The target is an M67 family metallopeptidase from a Planctomycetota bacterium, possibly just one domain of it. The site combines one face of a helix with neighbouring strands and loops, and the binder is a nanobody.

Target sequence: MLEVARSIYEEMVAHAERAYPDECCGVMVGRLLGETNRVERIFEAANVAEVRRRDRFEMDPGGILVADGWARANGMDVVGFYHSHPDHPPVPSATDNERARPGFHDGYSFLILSIQKGKHAGGRSWTLSGDRLADEPLQIVAGR

Starting nanobody: EVQLVESGGGLVQAGGSLRLSCVASGITLEDSYTAWYRQPPGNERDWVATIWDDRTYYADSVKGRFTVSRDNAKNTLYLQMNSLEPEDTATYYCWDFPNRIWGQGTLVTVSS

This is the structural model for those sequences.
């Protein structure tokens, strides 16, 4: 399950809306609480894909390193990643499934934000199950 | 089972050099994201250097003095430490991000 404060969810939505019509991406940092990944902070990452940015992204490795370094320094972990689907539903593409398998084990959350005509249209969280991303509960909680 | 084993620590005079090694098993370092961290006595672990996708990254405090590298044939991560200062005294750890695994650490002591 992915748990995120509304203010943090809105930060990711704002990033996705600014990047429209390109895919955005970033890193979610927080706490691994059993079967719950709690997001405490996000780090925006550059999408460095050279082509087809509307239907793909390539996260700058430097963005992951900054987020992981901060997480280690603060007694936290990278709990997952987010990216946006401009004009598409918040479900994994074939490319999303392929990119989740190498280098990541189960326990990471993959949040996908749907941006329809430049506006947030929904979000869903996914986790790796075998060699495919499977739906997991997303809880957006009020601050305080 | 994923394991990281550090070695090469010891006592060295200020201005000296050491090379640390981190041998990995259960993963292929070429396909992974690995880093060096250090924990000075009585302090938190601090990031030192990272190698990922053949790119290298360094903390400001070690830039120009430390070099991280990887030998894919030996599945080993290295940290070459030059111009060592007493402030570099710490236990040095290898970290594998995808598996969230630490090594057991190797102690480096820099004396004046």
């Amino acid at each position: 399950m992915l748990e995120v404060a509304r203010s943090i969810y809105e930060e990711m939505v704002a990033h996705a809306e600014r990047a429209y019509p390109d895919e955005c991406c970033g890193v979610m940092v927080g706490r691994l609480l059993g079967e719950t990944n709690r997001v405490e902070r996000i780090f925006e990452a550059a999408n460095v894909a050279e082509v087809r940015r509307r239907d793909r992204f390539e996260m700058d490795p430097g963005g992951i390193l900054v987020a992981d370094g901060w997480a280690r320094a603060n007694g936290m972990d990278v709990v997952g990643f987010y990216h946006s689907h401009p004009d598409h539903p918040p479900v994994p593409s074939a490319t999303d499934n392929e990119r989740a398998r190498p280098g990541f084990h189960d326990g990471y959350s993959f949040l996908i934000l749907s941006i329809q005509k430049g506006k947030h249209a929904g979000g869903r969280s996914w986790t790796l199950s075998g060699d495919r991303l499977a739906d997991e509960p997303l809880q957006i909680v009020a601050g305080r | 089972e994923v394991q990281l084993v550090e070695s090469g620590g010891g006592l060295v005079q200020a201005g000296g050099s050491l090379r640390l090694s981190c041998v990995a098993s259960g993963i292929t370092l070429e396909d992974s994201y690995t880093a060096w961290y250090r924990q000075p006595p009585g302090n938190e672990r601090d990031w030192v250097a990272t190698i990922w996708d053949d790119r290298t990254y360094y903390a400001d405090s070690v830039k120009g003095r430390f070099t991280v590298s990887r030998d894919n044939a030996k599945n080993t991560l290295y940290l070459q430490m030059n111009s060592l200062e007493p402030e570099d005294t710490a236990t040095y750890y290898c970290w594998d991000f995808p598996n969230r695994i630490w090594g057991q650490g190797t102690l480096v002591t820099v004396s004046s």

The helix runs through the target's Pro61, Ile64, Leu65, Asp68 and Arg72, with Leu32 and Val78 on strands and Gly103, Phe104 and Tyr108 in a loop. Nanobody numbering is sequential, not by an antibody scheme. All structures and binding effects here are computed, not measured. Each step makes its changes in the binder, starting from the best design so far.

## Step 1: Y57H+N99D

Tyr57 in CDR2 rests on the target's Gly62 and Leu65, and Asn99 in CDR3 hydrogen-bonds to its His105. In the model, does Y57H+N99D tighten or loosen the complex?

It loosens it, leaving no reliable pose. A smaller, more polar ring may cover Leu65 poorly, or the added charge may be unwelcome.

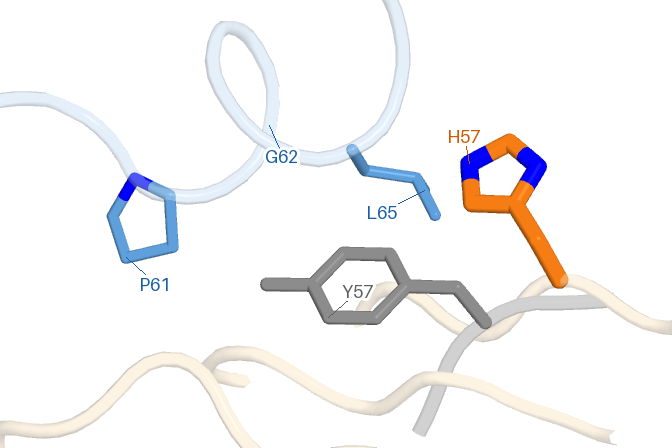
Y57H near the target's Pro61, Gly62 and Leu65, with the old side chain gray, the new one orange and the target blue. These views use one predicted model apiece and draw its polar contacts as dashes; a bond that most other predictions lack is treated as absent in the text.

## Step 2: F97A

Phe97 in CDR3 packs against the target's Ile64, Asp68, Val78, Phe81 and Phe104, and its backbone hydrogen-bonds to Tyr108. Does F97A leave predicted binding intact?

No, it impairs it, and the binder's placement becomes uncertain. A methyl group probably leaves this largely hydrophobic pocket underfilled.

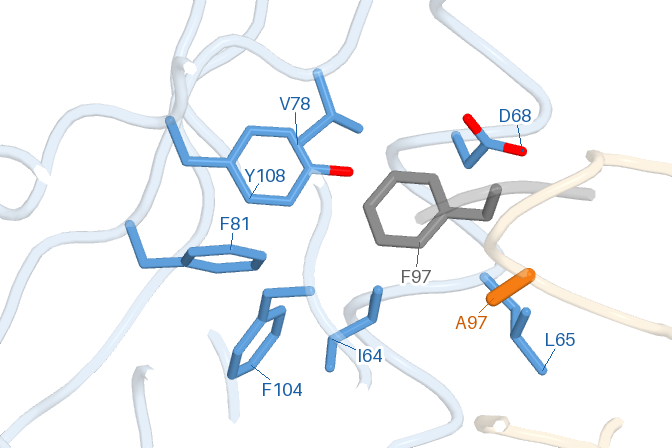
F97A among the target's Ile64, Asp68, Val78, Phe81 and Phe104.

## Step 3: P98I+R100K

In CDR3, Pro98 touches the target's Gly103, while Arg100 lies against its Leu32 and Tyr108 and hydrogen-bonds to the Val78 backbone. How does P98I+R100K affect the computed favourability of binding?

It goes down, with no clear docking. Lysine keeps the charge but not arginine's flat hydrogen-bonding head, and losing proline may relax the loop. Either could be responsible.

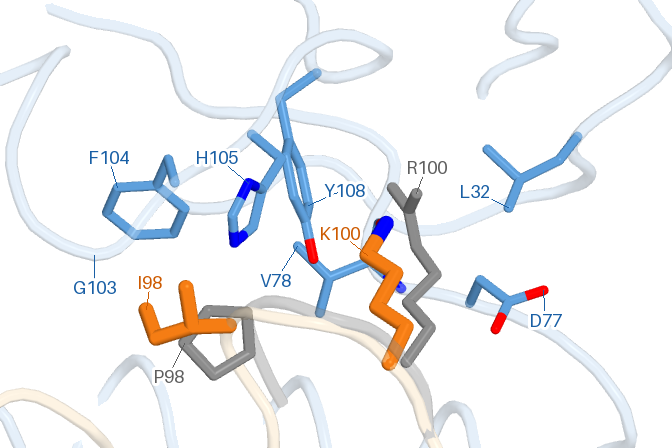
P98I+R100K laid onto the earlier pose, near the target's Leu32, Val78, Gly103 and Tyr108.

## Step 4: F97Y+P98L

Phe97 fills the target's pocket by Val78 and Phe104, and Pro98 meets its Gly103. Is F97Y+P98L positive, negative or null for predicted affinity?

Negative, most likely, and the pose is unsettled. Burying a hydroxyl may be costly, though the missing proline could equally explain it.

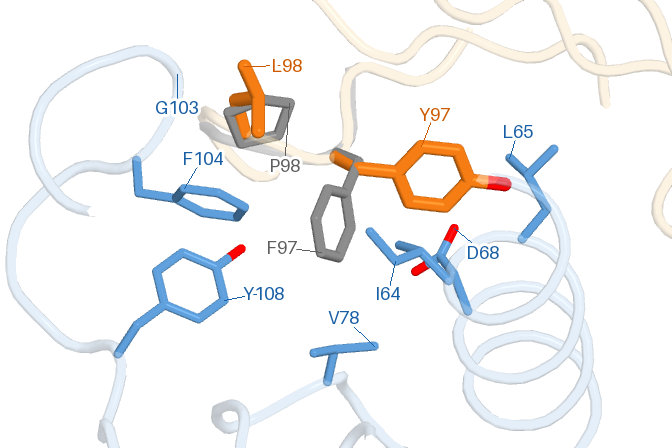
F97Y+P98L laid onto the earlier pose, near the target's Val78, Gly103 and Phe104.

## Step 5: W52L

Tryptophan at CDR2 position 52 covers the target's Pro61 and Ile64. Going by predicted binding, is W52L one to keep or toss?

Toss; modelled binding worsens, and no dependable complex forms. In this background, the smaller leucine may give too little support against the helix.

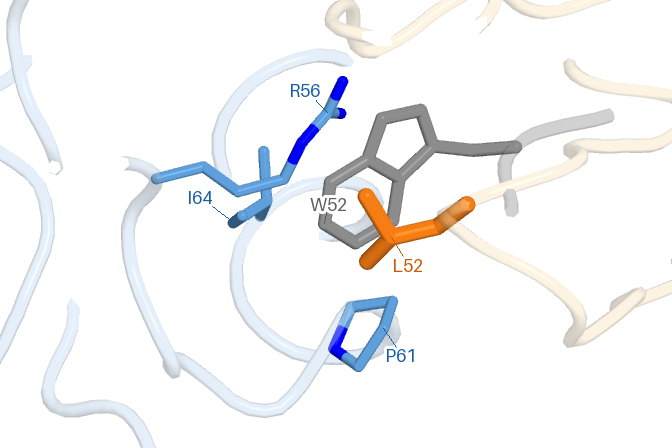
W52L beside the target's Pro61 and Ile64.

## Step 6: N99S

Asn99 both touches and hydrogen-bonds to the target's His105. Could N99S weaken the modelled interaction?

Yes, it likely does, and the pose is in doubt. Serine may be too short to reach His105, or asparagine's amide may help shape the loop.

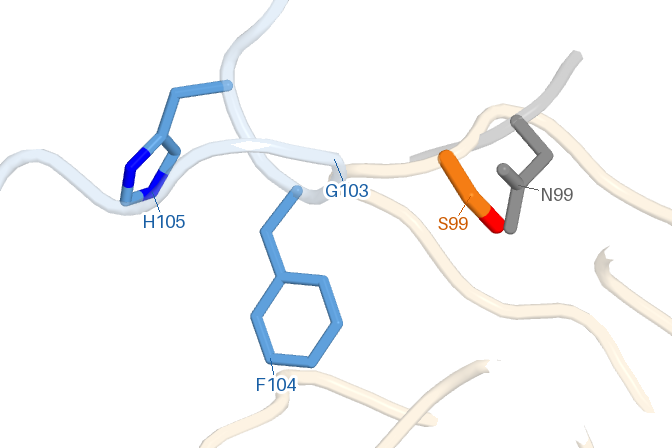
N99S near the target's Gly103, Phe104 and His105.

## Step 7: T50M+P98Y

Thr50 in CDR2 sits on the target's Leu65, and Pro98 on its Gly103. Does T50M+P98Y tighten or loosen the modelled complex?

It loosens it, with no trustworthy pose. Both replacements are larger and may crowd close contacts. The starting nanobody remains the best design so far.

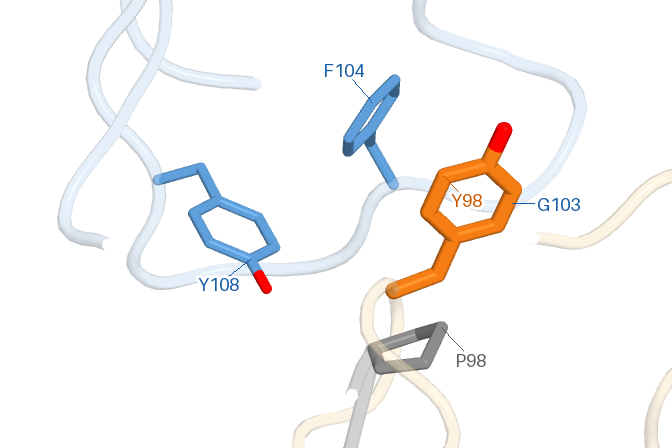
P98Y near the target's Gly103, Phe104 and Tyr108.

## Step 8: R55Y+F97L

Arg55 in CDR2 only grazes the target's Asp60 and Pro61, while Phe97 occupies the hydrophobic pocket. Does R55Y+F97L leave predicted binding intact?

Yes, and it improves it greatly, so both changes carry forward. Tyr55 packs on the target's Pro61. Leu97 keeps Asp68, Val78, Phe104 and the backbone bond to Tyr108, giving up Ile64 and Phe81. Aromatic rings pack well on proline, and leucine may fit the pocket more easily, but neither change can be credited alone.

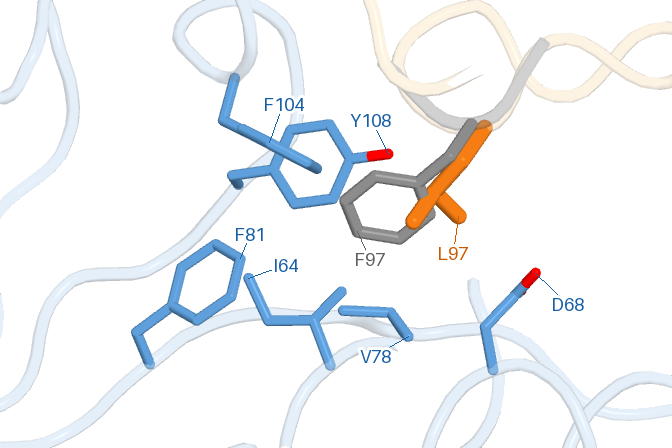
F97L among the target's Ile64, Asp68, Val78, Phe81 and Phe104.

## Step 9: W52Y+R100I

Trp52 lies on the target's Pro61 and Ile64. Arg100 touches its Leu32, Asp77 and Tyr108 and bonds to the Val78 backbone. What does W52Y+R100I do to the computed favourability of binding?

It falls sharply, and no clear pose emerges. Isoleucine cannot make arginine's side-chain hydrogen bond, a plausible cause, though Tyr52 may contribute.

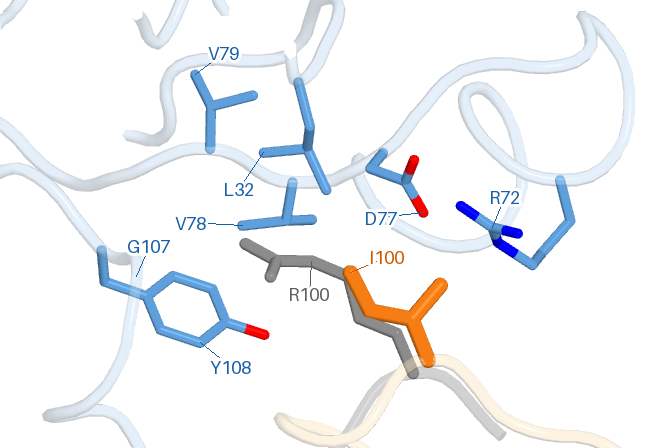
R100I laid onto the earlier pose, near the target's Leu32, Asp77, Val78 and Tyr108.

## Step 10: R100M

Arg100 combines packing on the target's Leu32 and Tyr108 with a hydrogen bond to its Val78 backbone. How does R100M rate for predicted affinity: positive, negative or null?

Strongly negative, most likely, with the docking unresolved. Methionine is long and flexible too, so this lone change suggests that arginine's charged, hydrogen-bonding head matters.

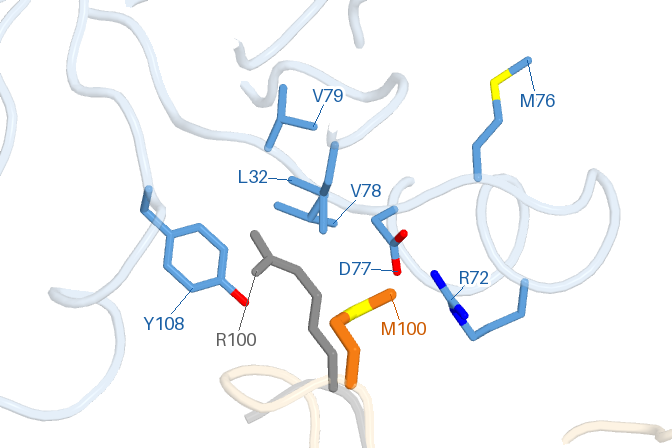
R100M laid onto the earlier pose, near the target's Leu32, Asp77, Val78 and Tyr108.

## Step 11: Y33K+Y57V

Tyr33 in CDR1 covers the target's Ile64 and Leu65, and Tyr57 now rests on its Pro61 and Leu65. Keep or toss Y33K+Y57V, on modelled binding?

Toss; the prediction is much worse and offers no reliable pose. Trading two rings for a charge and a short branch probably leaves the helix's greasy face poorly covered.

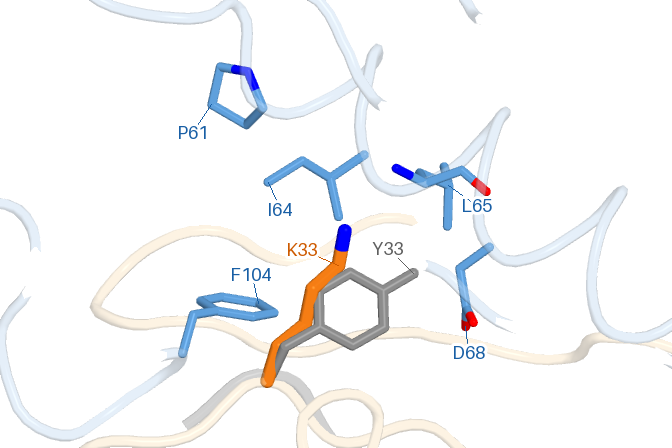
Y33K laid onto the earlier pose, near the target's Ile64, Leu65 and Asp68.

## Step 12: W95Y+R100Y

Trp95 in CDR3 hydrogen-bonds to the target's Asp68 and leans on its Arg72, while Arg100 holds the Val78 backbone. Could W95Y+R100Y weaken the predicted interaction?

Yes, it likely weakens it greatly, and placement is uncertain. Tyrosine can donate a hydrogen bond, but perhaps from the wrong spot at either position.

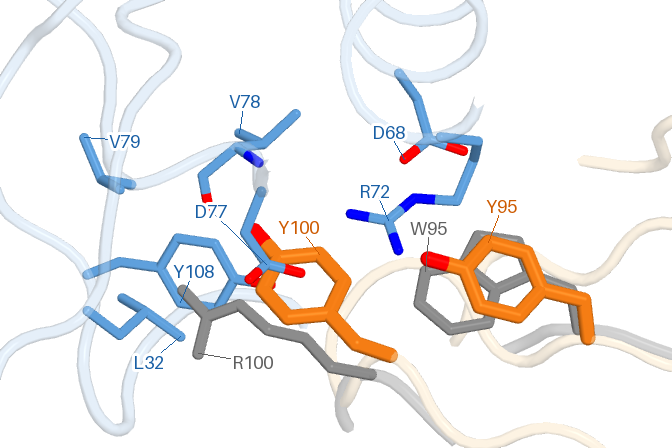
W95Y+R100Y laid onto the earlier pose, near the target's Asp68, Arg72, Val78 and Tyr108.

## Step 13: Y57N+L97T

Tyr57 packs on the target's Pro61 and Leu65, and Leu97 on its Asp68, Val78 and Phe104. In the model, does Y57N+L97T tighten or loosen the complex?

It loosens it considerably, with no settled pose. Both replacements are smaller and more polar, which probably suits neither hydrophobic patch.

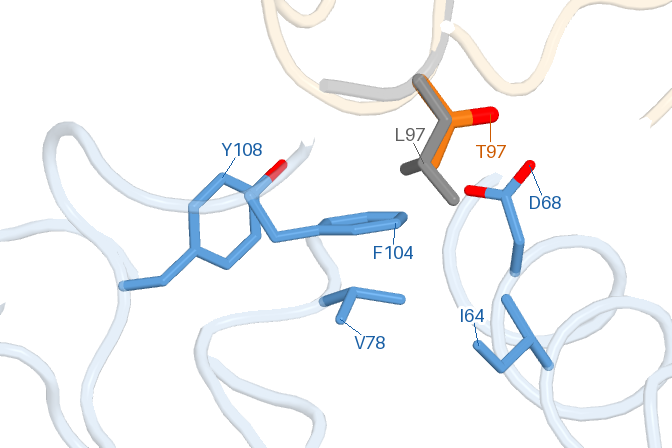
L97T laid onto the earlier pose, near the target's Asp68, Val78 and Phe104.

## Step 14: Y33F+W95K

Tyr33 lies on the target's Ile64 and Leu65, and Trp95 engages its Asp68 and Arg72. Does predicted binding survive Y33F+W95K?

No, it is badly impaired, and the pose is unclear. Lysine puts a positive charge where a ring met the target's Arg72, and Phe33 lacks a hydroxyl near Asp68. Either could hurt.

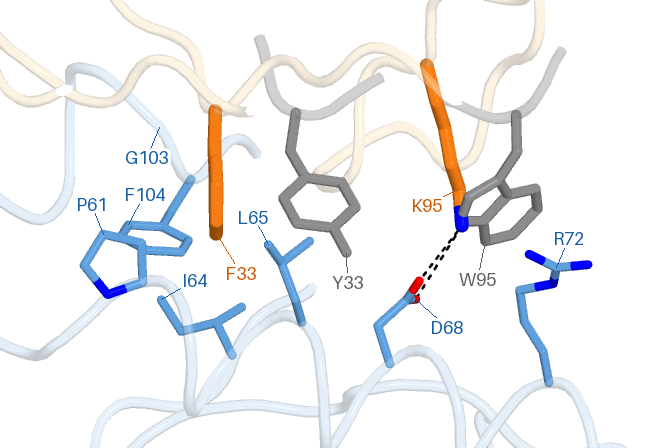
Y33F+W95K near the target's Ile64, Leu65, Asp68 and Arg72.

## Step 15: W52L

Trp52 still covers the target's Pro61 and Ile64, now in a binder with Tyr55 and Leu97. How does W52L affect the computed favourability of binding here?

It goes up, and the change carries forward. Leu52 touches the same two residues, so its contacts do not explain the gain. The contrast with step 5 points to context: with Tyr55 also on Pro61, the bulky tryptophan may no longer be needed.

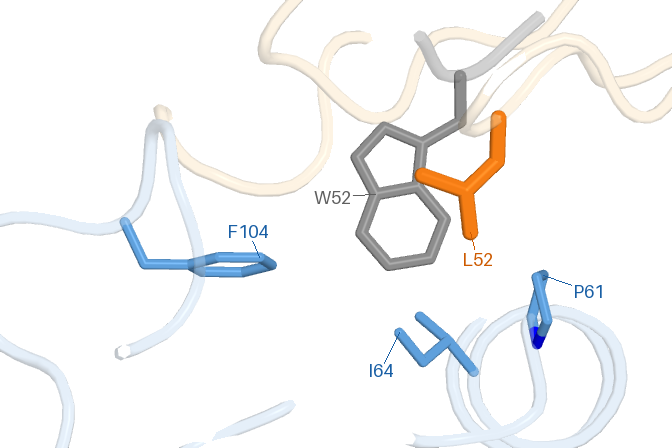
W52L beside the target's Pro61, Ile64 and Phe104.

## Step 16: E30S+T34L

Neither Glu30 nor Thr34 in CDR1 makes lasting contact with the target. Is E30S+T34L positive, negative or null for predicted affinity?

Positive, most likely, and both changes stay. Neither new residue holds the target, but the binder's Tyr33 gains a hydrogen bond to Asp68, and its Trp102 meets Arg72. Its Leu52, Tyr57 and Arg100 let go of Ile64, Gly62 and Asp77, respectively. The effect seems indirect, perhaps through a repositioned CDR1.

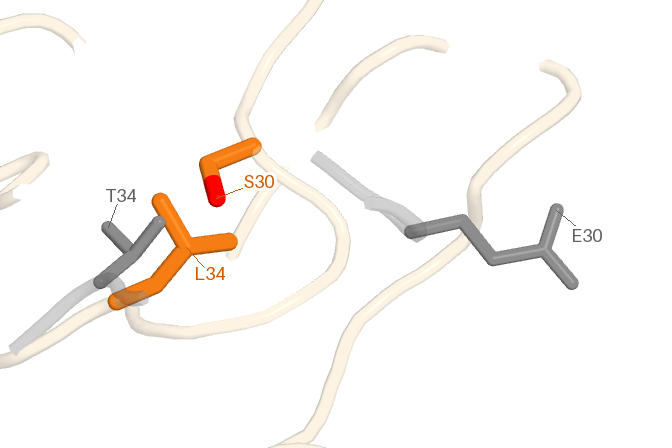
E30S+T34L with the old binder laid onto the new pose, and no target residue close enough to draw.

## Step 17: Y55D+L97F

Tyr55 rests on the target's Pro61, and Leu97 sits among its Asp68, Val78 and Phe104. For predicted binding, is Y55D+L97F a keep or a toss?

Toss; modelled binding worsens greatly, with no dependable pose. Aspartate offers Pro61 no ring and may repel the target's nearby Asp60, while phenylalanine may crowd the pocket. The two effects remain entangled.

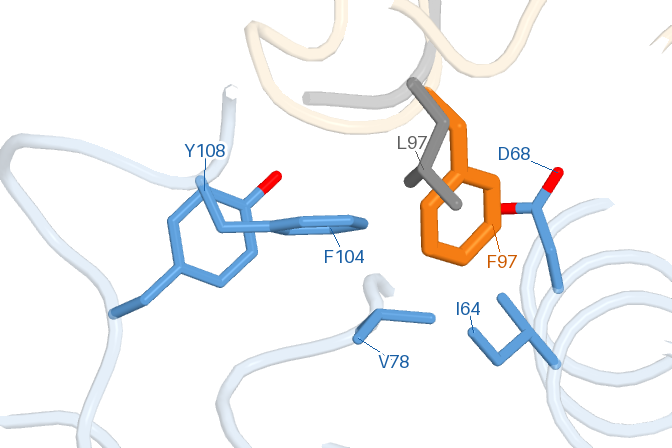
L97F laid onto the earlier pose, near the target's Ile64, Asp68, Val78 and Phe104.

## Step 18: P98K

Pro98 now packs on the target's Gly103 and Phe104, and its backbone bonds to Tyr108. Could P98K weaken the modelled interaction?

Yes, it likely weakens it greatly. Lys98 still touches Gly103 and Phe104, but the Tyr108 bond goes. The binder's Tyr33 also loses its bond to Asp68, Leu97 its packing on Phe104, and Arg100 its bond to the Gly107 backbone. Leu52 and Arg100 regain Ile64 and Asp77, without making up the loss. Proline's rigidity probably holds CDR3 in register.

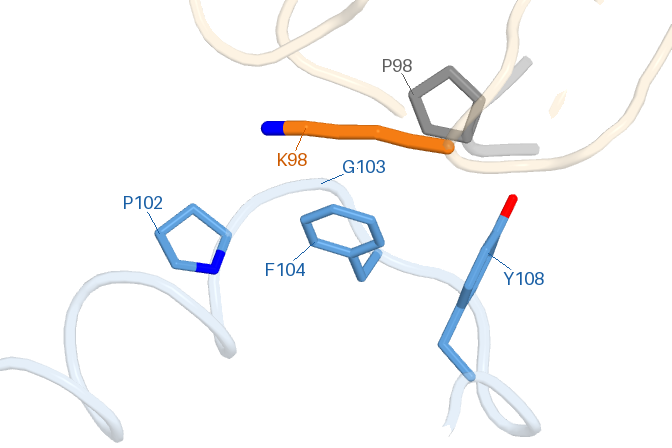
P98K near the target's Gly103, Phe104 and Tyr108.

## What the predictions favor

The best design overall comes from step 16 and carries E30S+T34L+W52L+R55Y+F97L. Its predicted binding is far better than the start's, and its interface is modelled with confidence.

Final nanobody: EVQLVESGGGLVQAGGSLRLSCVASGITLSDSYLAWYRQPPGNERDWVATILDDYTYYADSVKGRFTVSRDNAKNTLYLQMNSLEPEDTATYYCWDLPNRIWGQGTLVTVSS

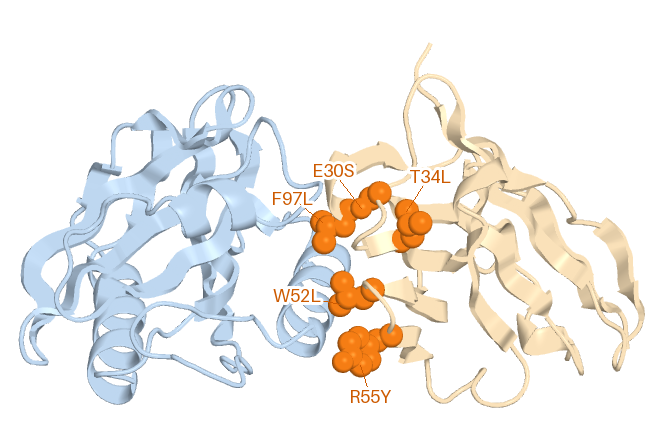
The final complex, with the target pale blue, the binder pale orange and the side chains that differ from the start as orange spheres.

The predictions favor hydrophobic cover for the target's helix: binder Tyr33 and Tyr57 on Leu65, and Leu52 and Tyr55 on Pro61. The target's Asp68 takes hydrogen bonds from Tyr33 and Trp95, and its Arg72 meets the binder's aromatic Tyr37, Trp95 and Trp102. At the edge, binder Asp53 forms a salt bridge with the target's Arg101, though no step tests it.

In CDR3, the predictions favor a medium-sized hydrophobe such as Leu97 for the pocket by Val78 and Phe104, rigid proline at 98, and arginine at 100 to bond to the backbone of the target's Val78 and Gly107. Asn99 is worth retaining, although it makes no steady contact in the final model.

They argue against replacing Pro98 or Arg100, putting a tiny or polar side chain at 97, or swapping the helix-facing rings for small polar or charged groups, though much of this evidence comes from paired changes. Leucine at 52 is favored only once Tyr55 and Leu97 are in place.